The target was an Hpt (histidine phosphotransfer) domain-containing protein from an unclassified Labrys, and the sequence used may be just one domain of it.

Target sequence: MARLRLRFVDRARDQLDALRTLAKDLATSTREDHADLVRIAHSLSGASGTFGFPEVSRCAFELETALTTPDGADPAAIRRHLAVLITELEAALG

Starting nanobody: EVQLVESGGGLVQAGGSLRLSCVASGIIDSNGAMAWYRQPPGNERDWVATILKDGSFEADSVKGRFTVSRDNAKNTLYLQMNSLEPEDTATYYCWDAKRRIWGQGTLVTVSS

Backbone model:
């Protein structure tokens, strides 16, 4: 359990760096290709609760949901959910 | 035990400015993530701004008008609000992400 949690945390740090880069790119982006965001959000949503980060899991799920909504992704909502996830992940990884 | 107390809210005309303060009554992590949220009348809390150790983010609706900052010597988080609009009317809450504690809120009313 401890070894698996350490691997999760190491991956989550890499994912946090990627999320911060993607958030910066979204501020200036003219495309709506969100494949990397969906992949990271899905990964965090599925794993974070198992390793003791239920708030990260919830925020990641909300981001994934916003990205994959049938009505089409709202850019402002995506940026909002991404910022909230980054806030939670920073607090968790400290 | 840490408690957060917001202040600086009030009634202001559209186009005006306010500075909100959030004072922590205990030892806080000076580099920890903190945020401002707001709850418009009859609506859910909505994210406004986050401050991290090495940066900050603001919601699209307030970008360029609101600035989050902190003074670690005073254990205080700030929200400078400029060019206020009636849509900014809400109760504003401070949030410490690591400790998961909310302040009590301060009401901002922007009249047209």
């Amino acid at each position: 359990m401890a070894r698996l949690r350490l691997r999760f945390v190491d991956r989550a740090r890499d994912q946090l760096d990627a999320l911060r880069t993607l958030a910066k790119d979204l501020a200036t982006s003219t495309r709506e290709d969100h494949a990397d965001l969906v992949r990271i959000a899905h990964s965090l949503s599925g794993a974070s609760g198992t390793f003791g980060f239920p708030e990260v899991s919830r925020c990641a799920f909300e981001l994934e949901t916003a990205l994959t909504t049938p009505d089409g992704a709202d850019p402002a909502a995506i940026r909002r959910h991404l910022a909230v996830l980054i806030t939670e992940l920073e607090a968790a990884l400290g | 035990e840490v408690q957060l107390v917001e202040s600086g809210g009030g009634l202001v005309q559209a186009g005006g400015s306010l500075r909100l303060s959030c004072v922590a009554s205990g030892i806080i992590d000076s580099n920890g993530a903190m945020a401002w949220y707001r709850q418009p009348p009859g609506n859910e809390r909505d994210w406004v701004a986050t401050i991290l150790k090495d940066g900050s983010f603001e919601a699209d609706s307030v970008k360029g008008r609101f600035t989050v900052s902190r003074d670690n010597a005073k254990n205080t988080l700030y929200l400078q609000m400029n060019s206020l609009e009636p849509e900014d009317t809400a109760t504003y809450y401070c949030w410490d992400a690591k400790r998961r504690i909310w302040g009590q809120g301060t009401l901002v009313t922007v009249s047209s």

The site lay on the target's helices, mostly along the stretch from A76 to A91, with A23 and E55 nearby. Nanobody residues are numbered sequentially along the chain, not by an antibody scheme. All structures and binding effects described here were computed, and none was measured at the bench.

Each round tested a nanobody mutation against the reference, meaning the best design so far, which at first was the starting nanobody.

## Round 1: R100L

R100L, in CDR3, made the modelled interaction much weaker. The arginine had packed against the target's E55 and formed salt bridges with E55 and E88, although it also lay near the positive R58. Leucine cannot pair with acids, and the variant had no reliable pose, suggesting that the starting design leaned on those bridges.

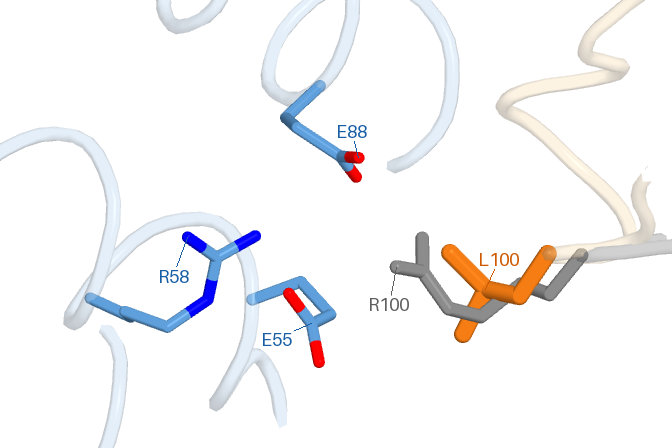
R100L is shown near E55, R58 and E88, with the old side chain gray, the new one orange and the target's residues blue. Each close-up shows one of several predicted models, with close polar atoms joined by dashes; the discussion ignores those that don't recur across predictions.

## Round 2: R100D

With R100D, computed binding fell sharply. Aspartate reversed the charge that had complemented the target's E55 and E88, so repulsion may have replaced attraction. No placement of this variant could be trusted.

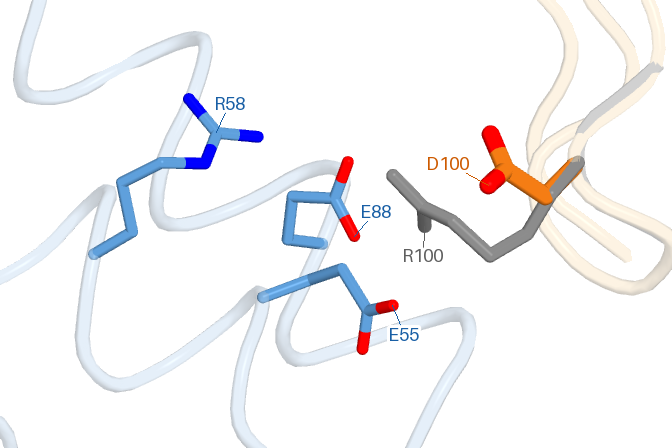
R100D, laid onto the earlier pose, appears with the target's E55, R58 and E88.

## Round 3: F57T

F57T, in CDR2, was predicted to be highly deleterious. The phenylalanine ring had rested on the target's nonpolar A23 and I86. Threonine, smaller and partly polar, probably could not cover that patch, and the complex became uncertain.

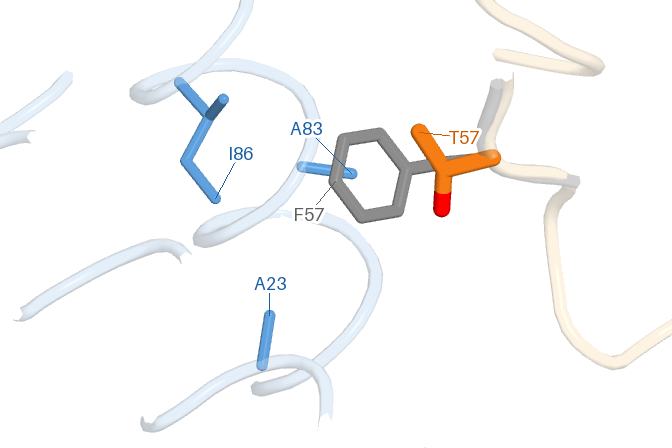
F57T is overlaid on the earlier pose beside the target's A23, A83 and I86.

## Round 4: L52M

Predicted affinity was far lower for L52M, also in CDR2. Leucine had packed against the target's R20 and E90, whereas the methionine variant found no convincing pose. Both side chains are hydrophobic, so leucine's branched, less flexible shape may have mattered, though the contacts did not establish this.

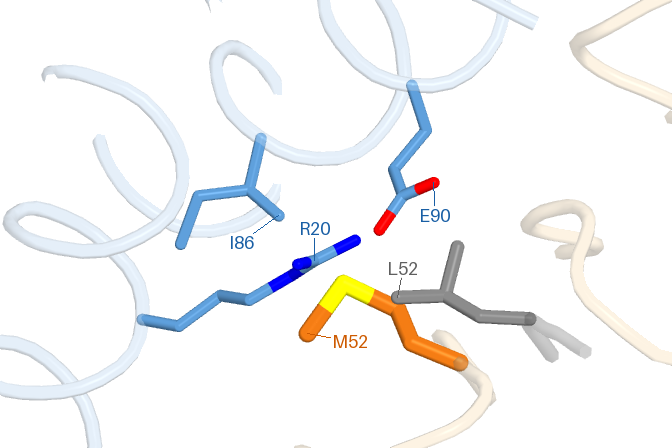
L52M is seen with the target's R20, I86 and E90.

## Round 5: R100V

R100V sent computed binding steeply down. Short, uncharged valine could not reproduce arginine's salt bridges to the target's E55 and E88, and the pose was again unreliable. The starting design appeared to depend on this arginine.

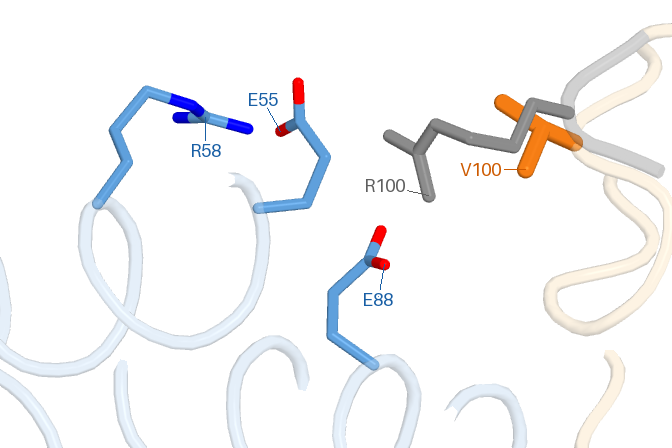
R100V is drawn alongside the target's E55, R58 and E88.

## Round 6: A97P

A97P, in CDR3, raised predicted affinity. Alanine had only grazed the target's T87 and A91, but proline packed against A91, and the nanobody's W95 gained a hydrogen bond to the target's E88. Proline's ring restricts the backbone, so it may have steadied the loop while adding a little nonpolar surface. This variant became the reference.

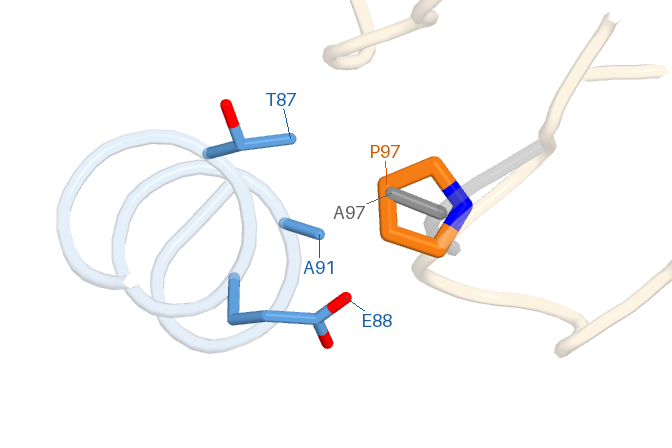
A97P appears with the target's T87, E88 and A91.

## Round 7: K98E

Next door in CDR3, K98E was predicted to be very harmful. Lysine had only brushed the target's A91, so direct contacts did not explain why the variant lacked a dependable pose. One possibility is that added negative charge suited this acidic end of the target helix poorly.

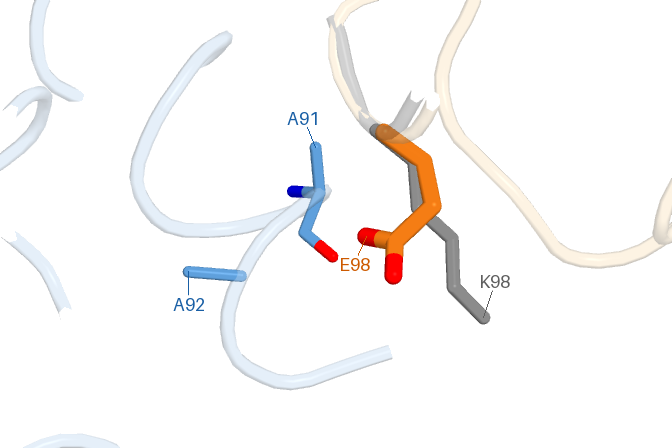
K98E, placed on the earlier pose, is shown near the target's A91 and A92.

## Round 8: P97I

The modelled interaction got far weaker with P97I. Proline had sat against the target's A91, while isoleucine gave no credible arrangement. Hydrophobicity alone seemed insufficient here, perhaps because isoleucine is bulkier and lacks proline's hold on the backbone.

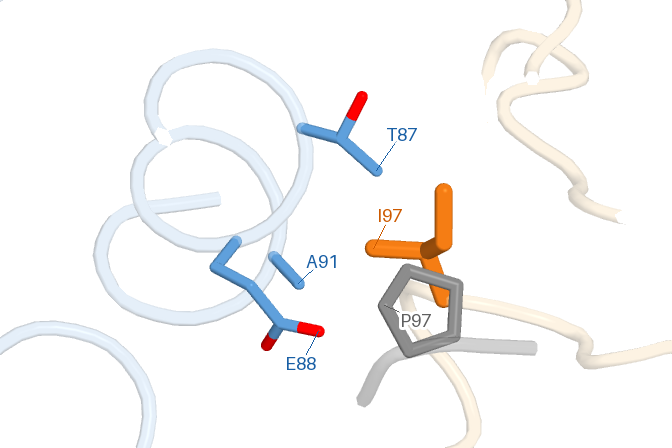
P97I is pictured with the target's T87, E88 and A91.

## Round 9: F57N

F57N greatly lowered predicted affinity. In the current reference, the ring lay on the target's A83 and I86, and exchanging it for polar asparagine left the pose unresolved. Together with F57T, this suggested that the patch needed a large nonpolar partner.

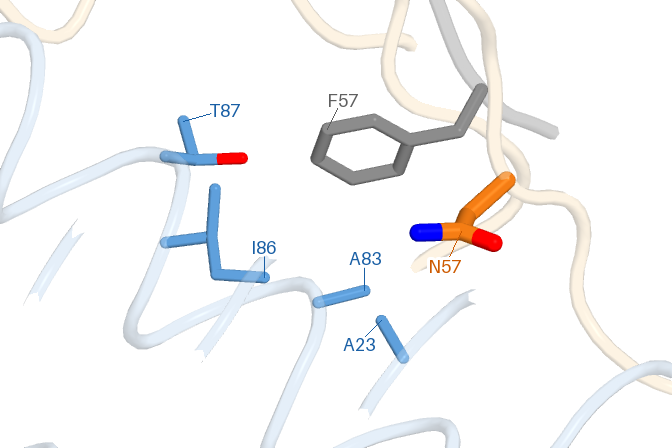
F57N is shown among the target's A23, A83, I86 and T87.

## Round 10: A33P

Computed binding went up with A33P, in CDR1. The alanine had made only glancing contact with the target's T87, E90 and A91, whereas proline settled against E90 and A91. Its compact ring plausibly closed a small gap over the helix. A33P joined A97P in the reference.

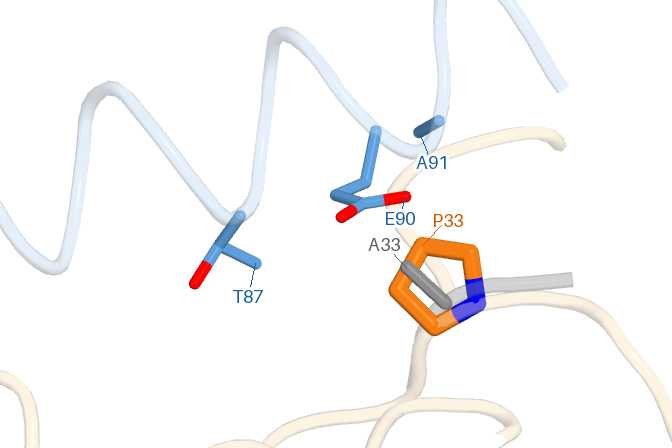
A33P is drawn with the target's T87, E90 and A91.

## Round 11: T50S

T50S, in CDR2, was predicted to be beneficial. Serine kept threonine's hydrogen bond and packing with the target's T87, and the differences arose around it. The nanobody's W47 gained packing on the target's R80, L52 on T87 and F57 on A23, while its D54 lost a salt bridge to R20. Removing a methyl group may have let the surfaces nestle closer without sacrificing the hydroxyl. The reference now carried A97P+A33P+T50S.

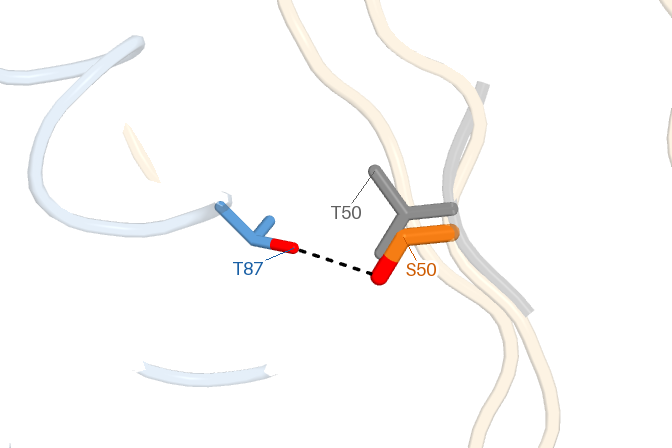
T50S is seen beside the target's T87.

## Round 12: P33K

P33K made the modelled interaction considerably weaker. Proline's packing on the target's E90 and A91 gave way to an uncertain pose. Lysine might have been expected to pair with E90, but its long chain probably fitted badly in a spot that had accommodated alanine and proline.

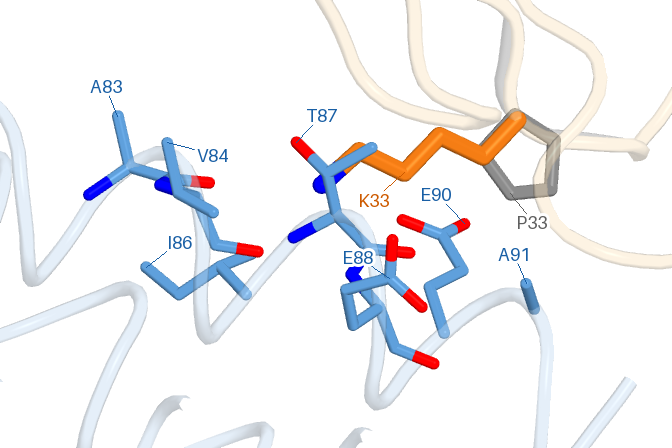
P33K is laid onto the earlier pose along the target's helix from A83 to A91.

## Round 13: P97L

Predicted affinity dropped a long way with P97L. Unlike proline on the target's A91, leucine made no persistent contact, and the nanobody shifted position. Its P33 lost packing on the target's E90, L52 lost packing on T87, and W95 lost the hydrogen bond to E88. Extra bulk or a looser loop apparently unsettled much of the interface.

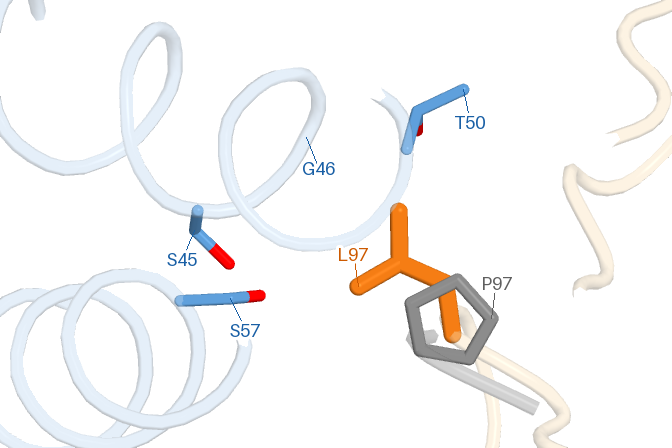
P97L is shown with the old binder laid onto the new pose, near the target's S45, G46, T50 and S57.

## Round 14: D54N

D54N, in CDR2, was predicted to be strongly deleterious. The aspartate no longer had a lasting contact with the target, yet its neutral counterpart yielded no trustworthy pose. The contacts left this result unexplained.

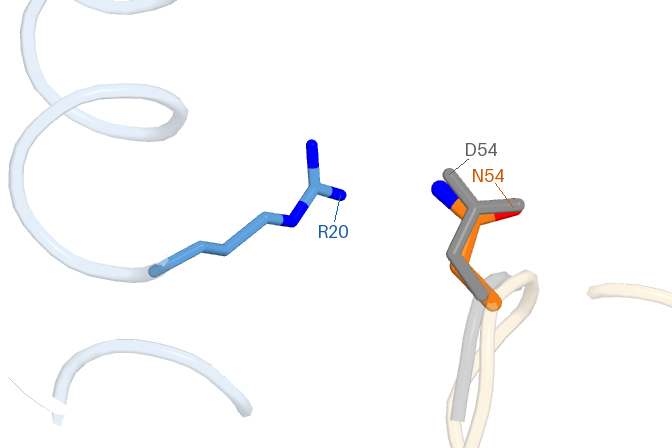
D54N appears with the target's R20.

## Round 15: S50R

Computed binding went far down with S50R. Serine had packed on and hydrogen-bonded to the target's T87, and the arginine variant could not be placed reliably. A position that favored serine over threonine probably had no room for so long a side chain.

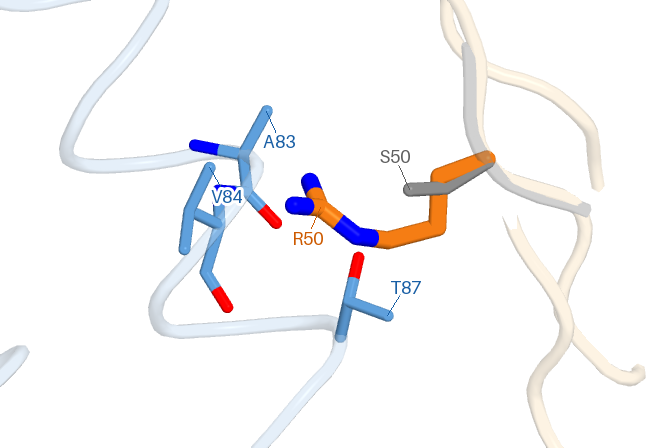
S50R, overlaid on the earlier pose, is drawn with the target's A83, V84 and T87.

## Round 16: P97H

P97H left predicted affinity much lower. In place of proline's contact with the target's A91, histidine packed on T87 and hydrogen-bonded to E88, while the nanobody's W95 lost its own bond to E88. The new contacts evidently did not compensate. Like isoleucine and leucine, histidine may have been too large or left the loop too free.

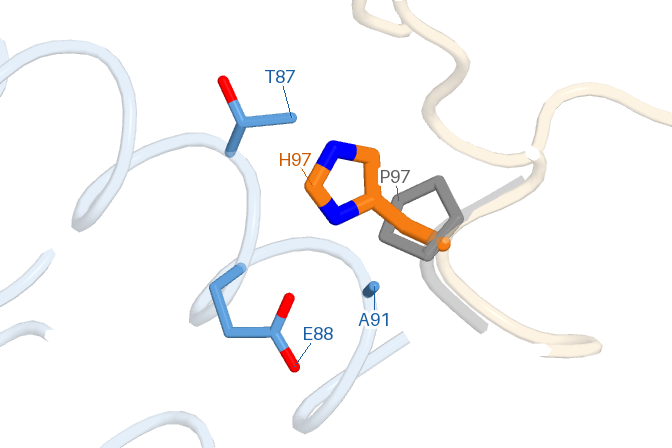
P97H is seen with the target's T87, E88 and A91.

## Round 17: R100S

R100S was predicted to be roughly neutral. Arginine had still packed on the target's E55 and formed salt bridges with E55 and E88, while serine made no consistent contact. The earlier substitutions here were all made in the starting design, so the improved interface may have relied less on arginine. Alternatively, serine may simply have been better tolerated, and these rounds could not separate the explanations. The reference kept R100.

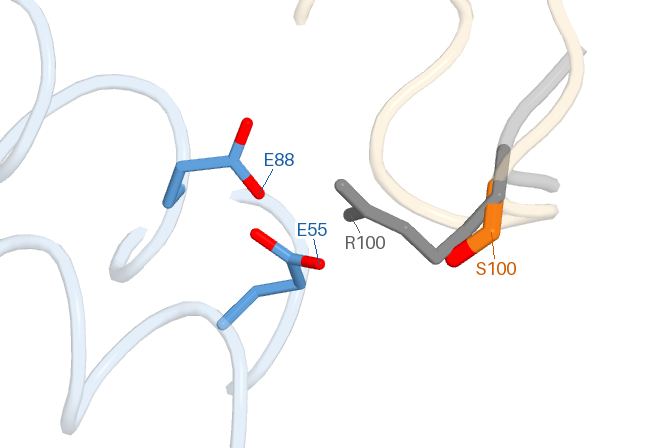
R100S is pictured near the target's E55 and E88.

## Round 18: D29W

With D29W, in CDR1, computed binding stayed about the same. Neither aspartate nor tryptophan made stable contact with the target, which probably explains why such a large chemical change mattered so little. The mutation was not carried forward.

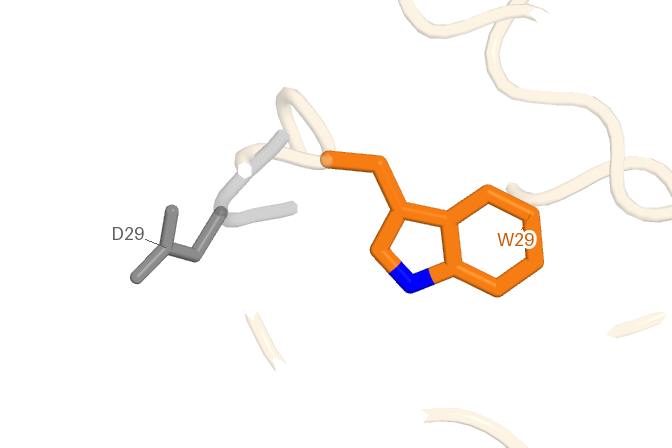
D29W is shown with the old binder laid onto the new pose and no target residue close enough to draw.

## The resulting design

The best design overall was A97P+A33P+T50S. Its predicted binding was far stronger than that of the starting nanobody, and its interface was modelled with confidence.

Final sequence: EVQLVESGGGLVQAGGSLRLSCVASGIIDSNGPMAWYRQPPGNERDWVASILKDGSFEADSVKGRFTVSRDNAKNTLYLQMNSLEPEDTATYYCWDPKRRIWGQGTLVTVSS

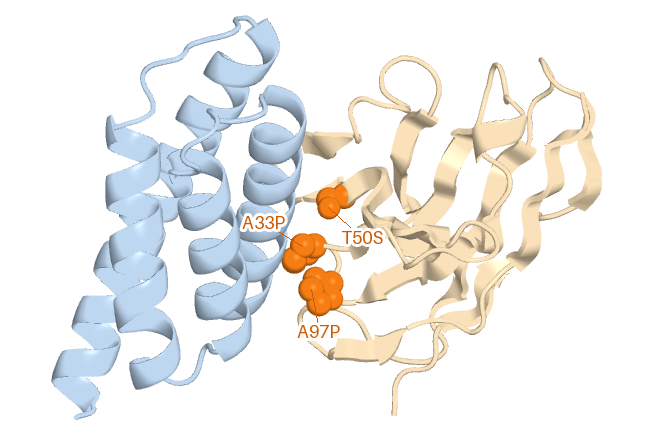
The whole final complex is shown with the target pale blue, the binder pale orange and the side chains that differ from the start as orange spheres.

## What this target wants from a binder

The predictions favored compact side chains against the target's T87, E90 and A91. On the nanobody, that meant proline at positions 33 and 97 and a small hydroxyl side chain at 50. L52 packed on the target's T87 and E90, while the nanobody's K53 backbone hydrogen-bonded to E90 and its W95 to E88.

Larger nonpolar groups suited the neighboring surface, where the nanobody's F57 covered the target's A23, A83 and I86, and its W47 lay on R80, A83 and V84. Complementary charges flanked this core, with the nanobody's D46 paired to R80, D60 to R79, and R100 to E55 and E88. The framework residues D46, W47 and D60 were never mutated, so their importance was inferred from contacts alone. R100 seemed important in the starting design, although serine could replace it in the final one.

The predictions argued against bulky residues at nanobody positions 33, 50 and 97, smaller polar ones at 57, methionine at 52, and acidic ones at 98 or 100. They also favored keeping D54, even though it had no lasting contact with the target in the final design.